Side-chain changes in a nanobody against a Mumia NTF2 family protein

The site on this nuclear transport factor 2 family protein from Mumia posed a mixed chemical problem. Its methionines and aromatic rings lay close to charged side chains and stretches of polar backbone. A binder covering such a surface has to bury the oily parts while compensating the polar groups for the water they lose. All structures and changes in binding described here came from computation, and none was measured.

Target sequence: MVAKLVTWSVTLSAIAALSFVGGAGQGPADEPGESLERMLVAMANREYEDACRLTAQDGVPVDGDALTECVRTMRVYAEGLRPGAIQVLRQASVPDVPAKGTHVEIPGERIAGITQPFDEGFFELVRIDDRWYVVVTTS

Starting nanobody: QLQLVESGGGLVQAGGSMRLSCAASRNIGFFVVGWHRQAPGKQRELVAKIELDIIDYADSVKGRFTISRDNTKNTVYLQMNSLKVEDTAVYYCAARVFLSTRDYWGQGTQVTVSS

Computed backbone of the complex, before any changes:
């Protein structure tokens, strides 16, 4: 009886703990909704470099000068929002979206746990090397 | 839903000045706002863009046009100086949420520059 209880408890706890260890939520995901969610949560946590690394311009993951500009712009937007609006993004939950082809659009109104201005947005995602990135425009 | 209304267009002689207004139904200080124009038979083109503290102009209008914003009136302006016949077009205001790829558009205002 004791050995059986110890065996099942250790197995379940170890698997669950490993499944939810943080580090897995930083880079671009293999599903579009997850990448968008990660970007919004990173922005809410003031992790602007991590958030910007989840974006792409002209089909290319943001890097170099584009990364520097993304971070600067994102910081100004996030810190310029009304109190509480950015904190709500920590709880953003993007629904599963069927990933057909290399492009998907997710309307902000479909994202749970967000408010103005983001619920009025339309977020495009692009698949690059089997990872999804939030599309940003240069102009 | 965000509404944008352009005004201030009309007929002006070459070398003259005109100011366009884009009135928004709510605060758009945290939106990317741009002025676009479409001349007859041409594709719509970006003329000026304001994104917080970043302002960009098309080369063809740089030095002649100025974009500005009055957040107390939810309004973005395009001051057009030294107007040329080539500036004749329908001018559109567009706005989008930061990181969004889809714009909200106004109905446009006609600017006609006569020689």
């Amino acid at each position: 009886m004791v050995a059986k209880l110890v065996t099942w408890s250790v197995t379940l706890s170890a698997i669950a703990a490993l499944s939810f260890v943080g580090g897995a939520g930083q880079g671009p995901a293999d599903e579009p909704g997850e990448s968008l969610e990660r970007m919004l949560v990173a922005m809410a946590n003031r992790e602007y470099e991590d958030a910007c690394r989840l974006t792409a311009q002209d089909g290319v993951p943001v890097d170099g000068d584009a990364l520097t500009e993304c971070v600067r712009t994102m910081r100004v937007y996030a810190e310029g929002l009304r109190p509480g609006a950015i904190q709500v993004l920590r709880q953003a939950s993007v629904p599963d979206v069927p990933a057909k082809g290399t492009h998907v659009e997710i309307p902000g109104e479909r994202i749970a746990g967000i408010t103005q201005p983001f619920d009025e947005g339309f977020f495009e995602l692009v698949r690059i090397d089997d990872r999804w990135y939030v599309v940003v425009t240069t102009s | 839903q965000l509404q944008l209304v352009e005004s201030g267009g009309g007929l002006v002689q070459a070398g003259g000045s005109m100011r366009l207004s884009c009135a928004a139904s709510r605060n758009i200080g945290f939106f990317v706002v741009g002025w676009h124009r479409q001349a007859p038979g041409k594709q719509r083109e970006l003329v000026a863009k304001i994104e917080l503290d970043i302002i960009d102009y098309a080369d063809s209008v740089k030095g002649r046009f100025t974009i500005s914003r009055d957040n107390t009136k939810n309004t973005v302006y395009l001051q057009m100086n030294s107007l040329k016949v080539e500036d004749t077009a329908v001018y559109y205001c567009a706005a989008r949420v930061f990181l969004s790829t889809r714009d909200y558009w106004g109905q446009g205002t006609q600017v006609t520059v006569s020689s």

Residues are numbered sequentially along each chain, not by an antibody scheme. Mutations always refer to the nanobody, whose binding loops are CDR1, CDR2 and CDR3. Each trial was built on and compared with the current lead, initially the starting design.

The first trial, Arg102Thr, shortened a CDR3 residue that rested on target Phe122. The variant was predicted to bind much more weakly, and no reliable pose emerged. Threonine probably lacked the reach that let arginine lie against the ring.

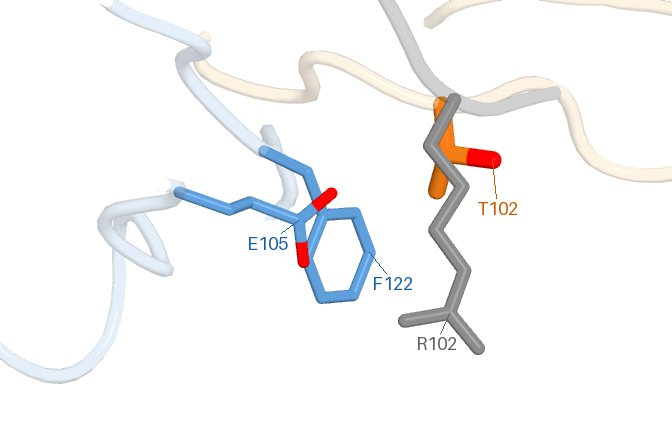
Arg102Thr is overlaid on the earlier pose, with the old side chain gray, the new one orange, and target Glu105 and Phe122 blue. Only one of the repeated predictions is pictured each time, with dashes for its possible hydrogen bonds; only those that persist from model to model count as bonds in the text.

Val97Pro altered a CDR3 residue nestled against target Pro117, Phe118, Glu120 and Gly121. It was predicted to destabilize the complex and left the binding geometry uncertain. Proline is nonpolar too, but its ring restricts the backbone and may have distorted the loop.

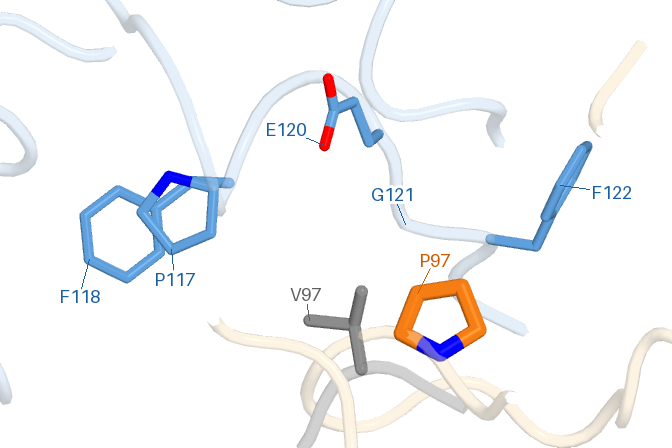
Val97Pro is shown with target Pro117, Phe118, Glu120 and Gly121.

Val97His put a polar ring into the same niche. Predicted binding was far weaker, with no dependable placement of the nanobody. Together with proline, this suggested a space suited to a compact, nonpolar side chain on an ordinary backbone.

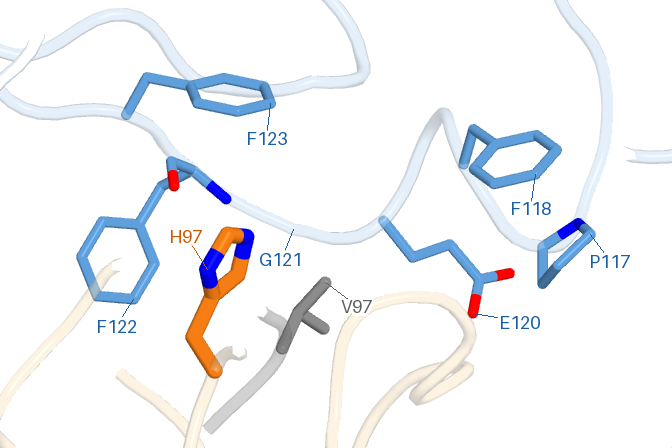
Val97His appears beside target Pro117, Phe118 and Glu120 through Phe123.

Arg96Asn + Thr101Lys changed two CDR3 residues. Arg96 hydrogen-bonded to target Thr137, while Thr101 paired its backbone with that of target Phe122 and touched Glu124 and Val135. The pair was predicted to destabilize the complex greatly, and its contacts could not be assigned. Lost reach at 96 or crowding at 101 could have been responsible.

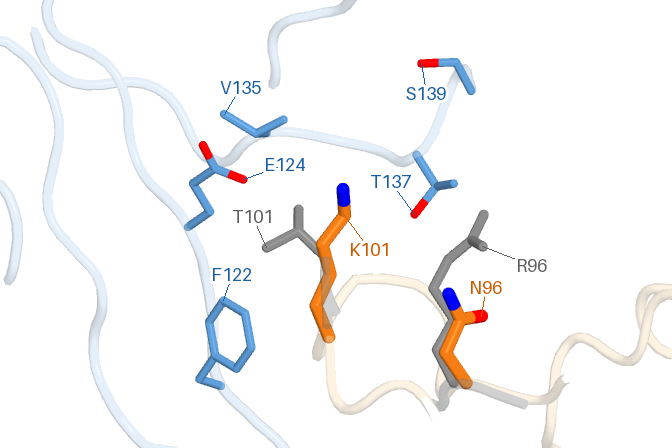
Arg96Asn + Thr101Lys is shown with target Phe122, Glu124, Val135 and Thr137.

Phe98Tyr added a hydroxyl to the CDR3 ring lying against target helix residues Thr73, Met74 and Tyr77. This variant was predicted to bind more tightly and became the current lead. The ring kept the same partners. Later models showed a hydrogen bond from Tyr98 to the backbone of target Met74, a possible explanation, although it was not evident in this trial.

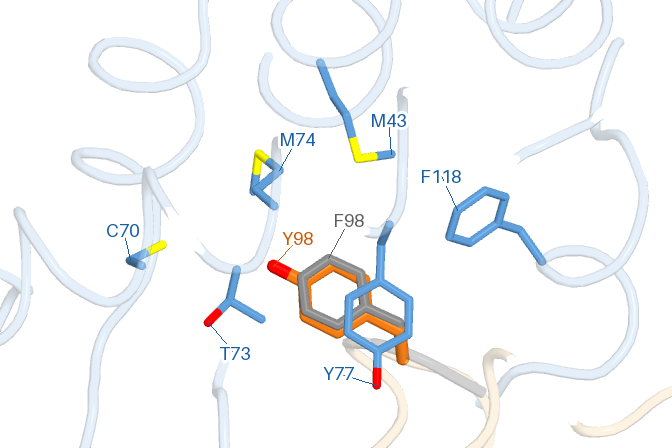
Phe98Tyr is drawn among target Met43, Thr73, Met74 and Tyr77.

Phe30Tyr + Val97Gly modified a CDR1 ring touching target Tyr77, Gly80 and Leu81, and removed the valine side chain beside target Pro117 and Phe118. Much weaker binding was predicted, without a trustworthy pose. An emptied niche at 97 would fit the earlier results, but the tyrosine's share was unknown.

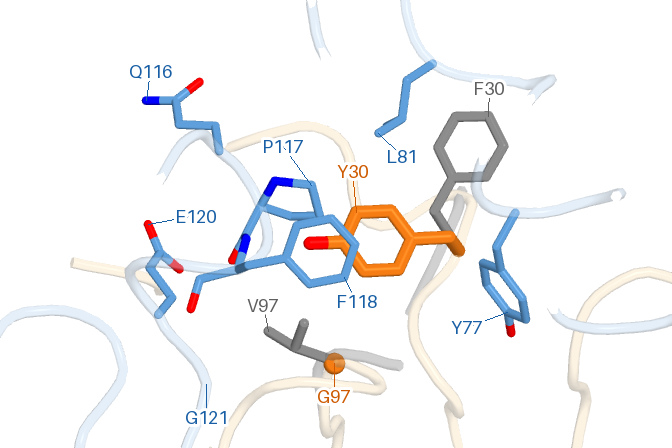
Phe30Tyr + Val97Gly is overlaid on the earlier pose near target Tyr77, Leu81, Pro117 and Phe118.

Asp53Leu + Arg102Phe replaced two charged residues. In the current lead, Asp53 of CDR2 formed a salt bridge with target Arg72, and Arg102 formed one with target Glu105 while resting on Phe122. The mutations were predicted to destabilize the complex severely, and the model settled on no clear arrangement. Losing the charge pairs was a plausible cause.

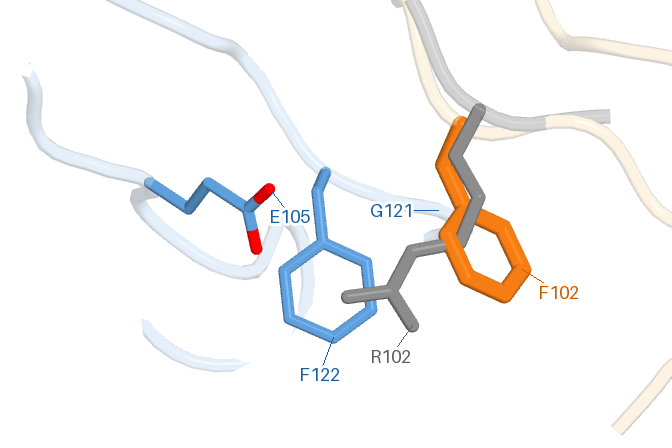
The Arg102Phe mutation is shown with target Glu105, Gly121 and Phe122.

Glu51Leu exchanged a CDR2 acid lying against target Tyr77 for a hydrocarbon. It was predicted to stabilize the complex and joined Tyr98 in the current lead. Leucine still touched Tyr77, probably without the cost of stripping water from a charge. Binder Phe30 gained a backbone hydrogen bond to that tyrosine, binder Leu46 met target Ser139, and binder Lys49 left Ser139 to bond with the target's Thr138 backbone. Binder Arg26 and Tyr104 lost packing against target Gln116 and Glu120, respectively.

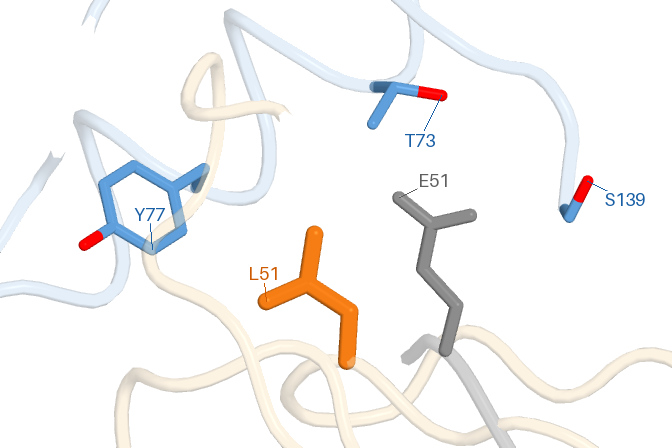
Glu51Leu appears with target Thr73, Tyr77 and Ser139.

Ile54Leu moved the branch point of a CDR2 side chain touching target Thr73 and Val76. Predicted binding was essentially unchanged, and isoleucine stayed. Leucine kept both partners, although binder Leu52 lost touch with Val76. This patch apparently accepted either shape.

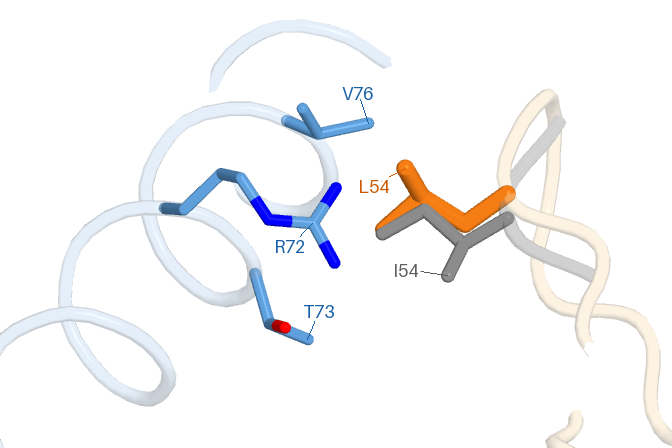
Ile54Leu is shown beside target Arg72, Thr73 and Val76.

Ser100Trp enlarged a CDR3 residue that sat against target Gly121 and hydrogen-bonded to the Phe122 backbone. The variant was predicted to bind far more weakly. Tryptophan spread across target Gly121, Phe122 and Phe123, but the serine's bond vanished, as did the backbone bonds from binder Thr101 to target Phe122 and binder Phe30 to target Tyr77. Its bulk probably pushed the loop away from the target strand.

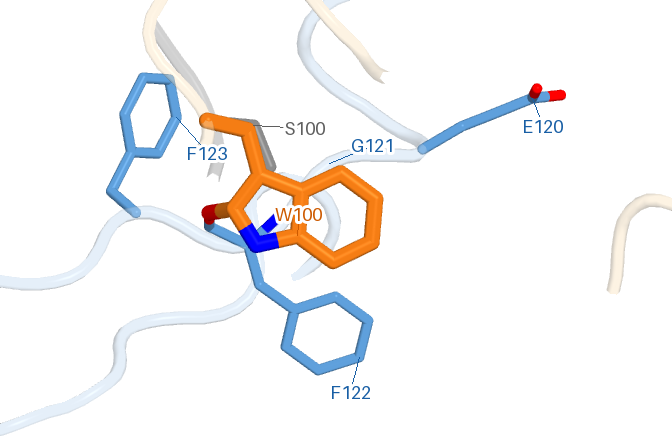
Ser100Trp is drawn with target Glu120 through Phe123.

Phe31Met replaced a CDR1 ring that only grazed target Pro117 and Glu120. Weaker binding was predicted. Methionine found no lasting contact, suggesting that a rigid ring served this edge better than a flexible chain.

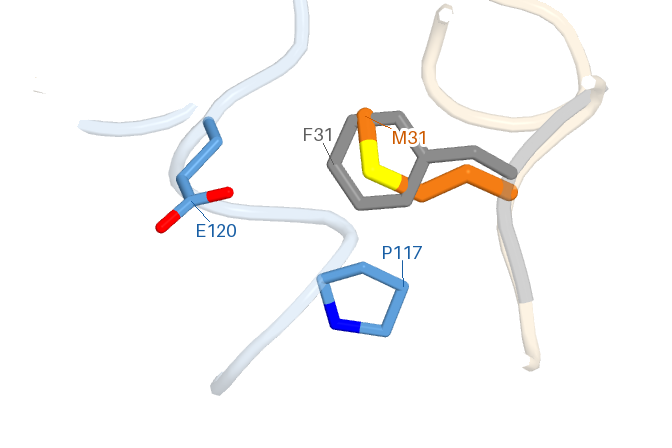
Phe31Met appears near target Pro117 and Glu120.

Arg96Leu + Arg102Ile removed both CDR3 arginines. The first touched target Thr137 and bonded to the Ser139 backbone, and the second engaged target Glu105 and Phe122. The combination was predicted to destabilize the complex sharply. Leu96 had no steady partner, Ile102 touched only target Gly121, and binder Val97 lost part of its packing. The shorter, nonpolar replacements presumably could not reproduce arginine's long-reaching polar contacts.

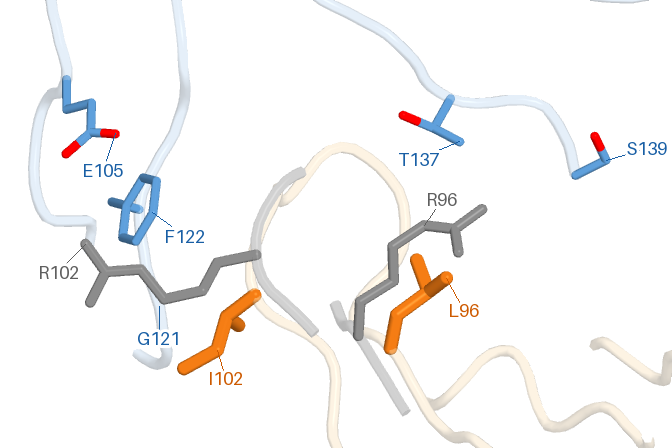
Arg96Leu + Arg102Ile is shown with target Glu105, Gly121, Phe122, Thr137 and Ser139.

Asp53Phe introduced a ring where the aspartate, in the current lead, merely brushed target Val76. This variant was predicted to bind more weakly. Phenylalanine settled onto Val76, while binder Arg96 lost its packing against target Thr137. The local contacts did not explain the decline, though the negative charge may have mattered.

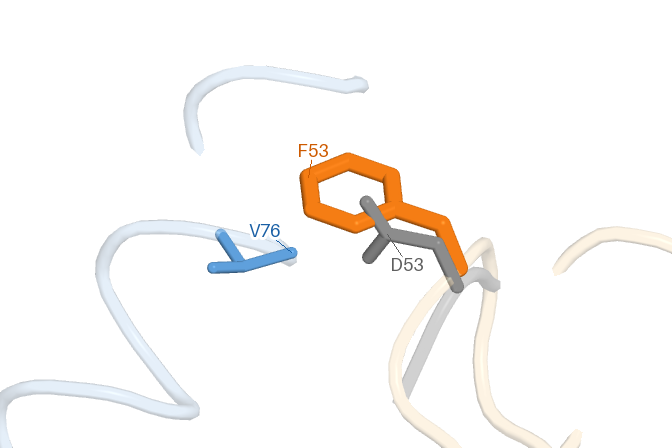
Asp53Phe is drawn beside target Val76.

Tyr98Met + Tyr104Trp changed two CDR3 tyrosines. Tyr98 lay against target Thr73, Met74 and Tyr77 and bonded to the Met74 backbone, while Tyr104 bonded to the backbone of target Glu120. Predicted binding weakened greatly, and no credible pose was found. Both hydroxyls were gone, a likely cost, but neither mutation could be blamed alone.

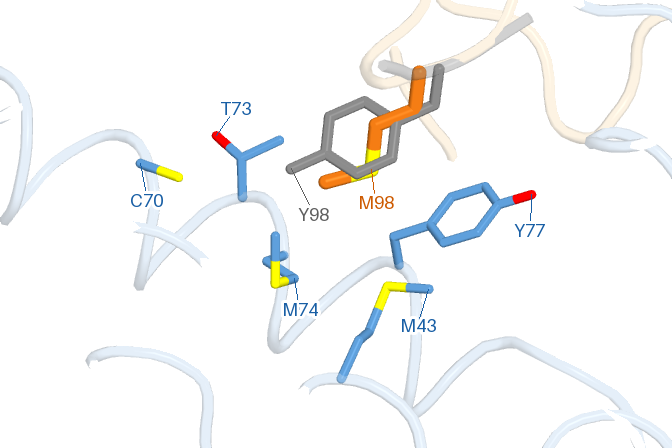
The Tyr98Met mutation appears among target Met43, Thr73, Met74 and Tyr77.

Phe30Ile + Asp103Leu spanned two loops. Phe30 touched target Leu81 and bonded through its backbone to Tyr77, whereas Asp103 in CDR3 had no stable target contact. The pair was predicted to stabilize the complex, and both entered the current lead. Ile30 reached target Leu81 and Pro117, binder Arg96 gained a bond to the target's Thr137 backbone, and Leu103 had no steady partner. A better fit at 30 or an indirect effect on CDR3 could have accounted for the gain.

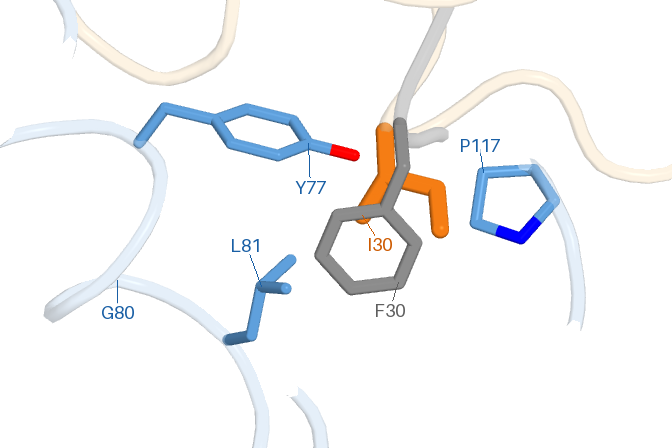
The Phe30Ile mutation is shown with target Tyr77, Gly80, Leu81 and Pro117.

Leu99Met altered the CDR3 residue lodged among target Met39, Met43 and Met74. It was predicted to bind about as tightly, so leucine was retained. Methionine traded target Met43 for Val136, while binder Tyr98 picked up Met43 and binder Ser100 met target Phe123. This flexible, oily pocket seemed able to accommodate either residue.

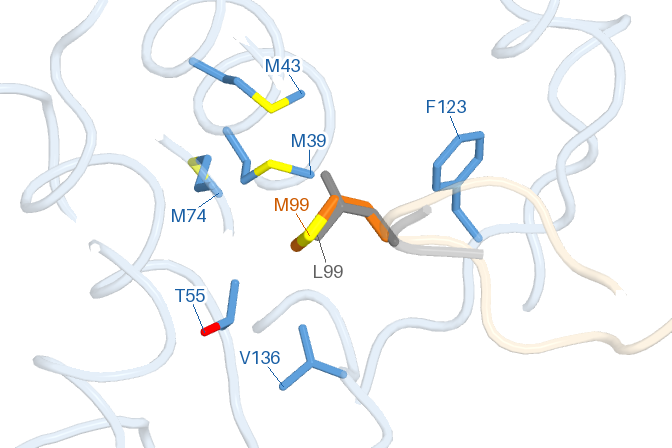
Leu99Met is drawn among target Met39, Met43, Met74 and Val136.

Phe31Val shrank the CDR1 side chain that now rested on target Pro117. The mutation was predicted to destabilize the complex. Valine still touched Pro117, so no lost partner explained the result. As with methionine, it may have been a poor substitute for an aromatic face against proline.

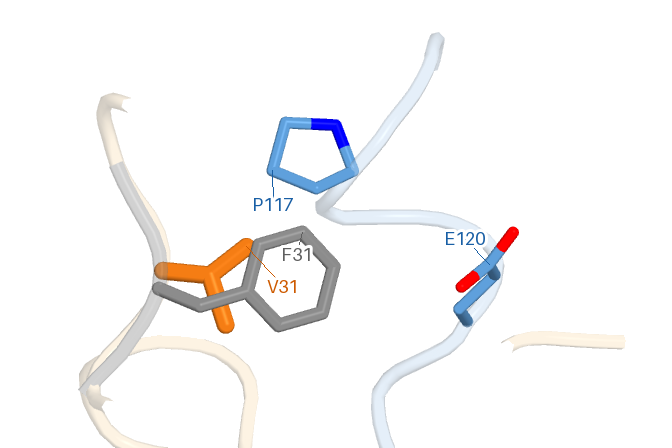
Phe31Val appears with target Pro117 and Glu120.

Leu51Glu restored the acid where leucine lay against target Tyr77. The variant was predicted to bind more weakly. Glutamate only skimmed target Thr73, and binder Thr101 lost its backbone pairing with target Phe122, although binder Ile30 gained a backbone bond to Tyr77. The swap had now favored leucine in both directions, supporting a nonpolar preference here.

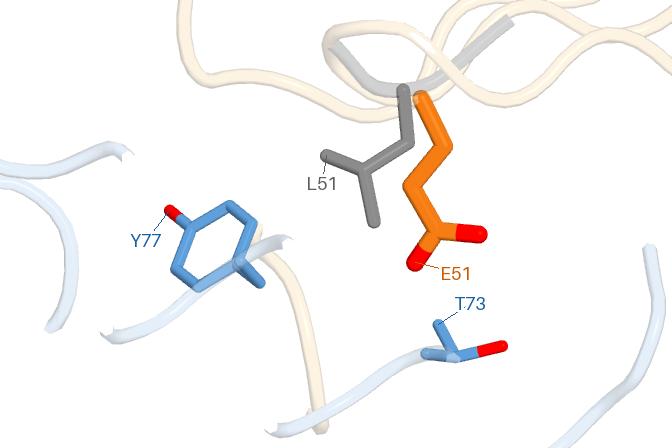
Leu51Glu is shown beside target Thr73 and Tyr77.

The best design overall carried Phe30Ile + Glu51Leu + Phe98Tyr + Asp103Leu. It was predicted to bind far more tightly than the start, with a confidently modelled interface.

Final nanobody: QLQLVESGGGLVQAGGSMRLSCAASRNIGIFVVGWHRQAPGKQRELVAKILLDIIDYADSVKGRFTISRDNTKNTVYLQMNSLKVEDTAVYYCAARVYLSTRLYWGQGTQVTVSS

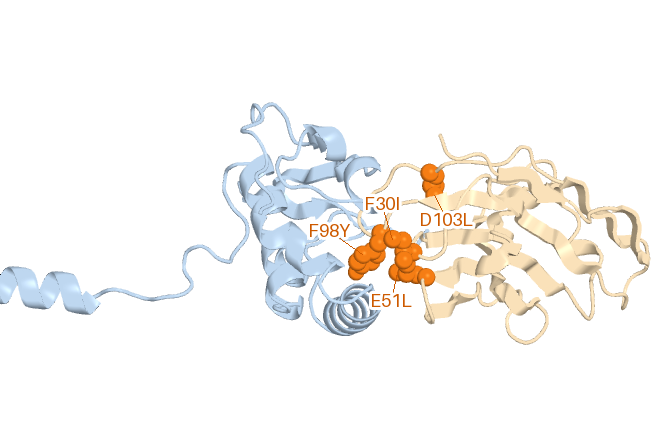
The final complex shows the target in pale blue, the nanobody in pale orange, and side chains differing from the start as orange spheres.

The predictions favored an interface carried mainly by CDR3. They preferred compact valine at binder position 97, tyrosine at 98 against the target helix, and leucine or methionine at 99 in the methionine pocket. Small binder residues Ser100 and Thr101 bonded to the target's Phe122 backbone, and long Arg102 rested on that residue. Binder Arg96, Thr101 and Tyr104 looked worth keeping for their hydrogen bonds, although each was changed only in a pair.

Around that core, the predictions favored binder leucine at 51, phenylalanine at 31, aspartate at 53, and isoleucine or leucine at 54, with Ile30 and Leu103 supported only together. They argued against proline or histidine at 97, bulk at 100, an acid at 51, and trading the CDR3 arginines for nonpolar side chains.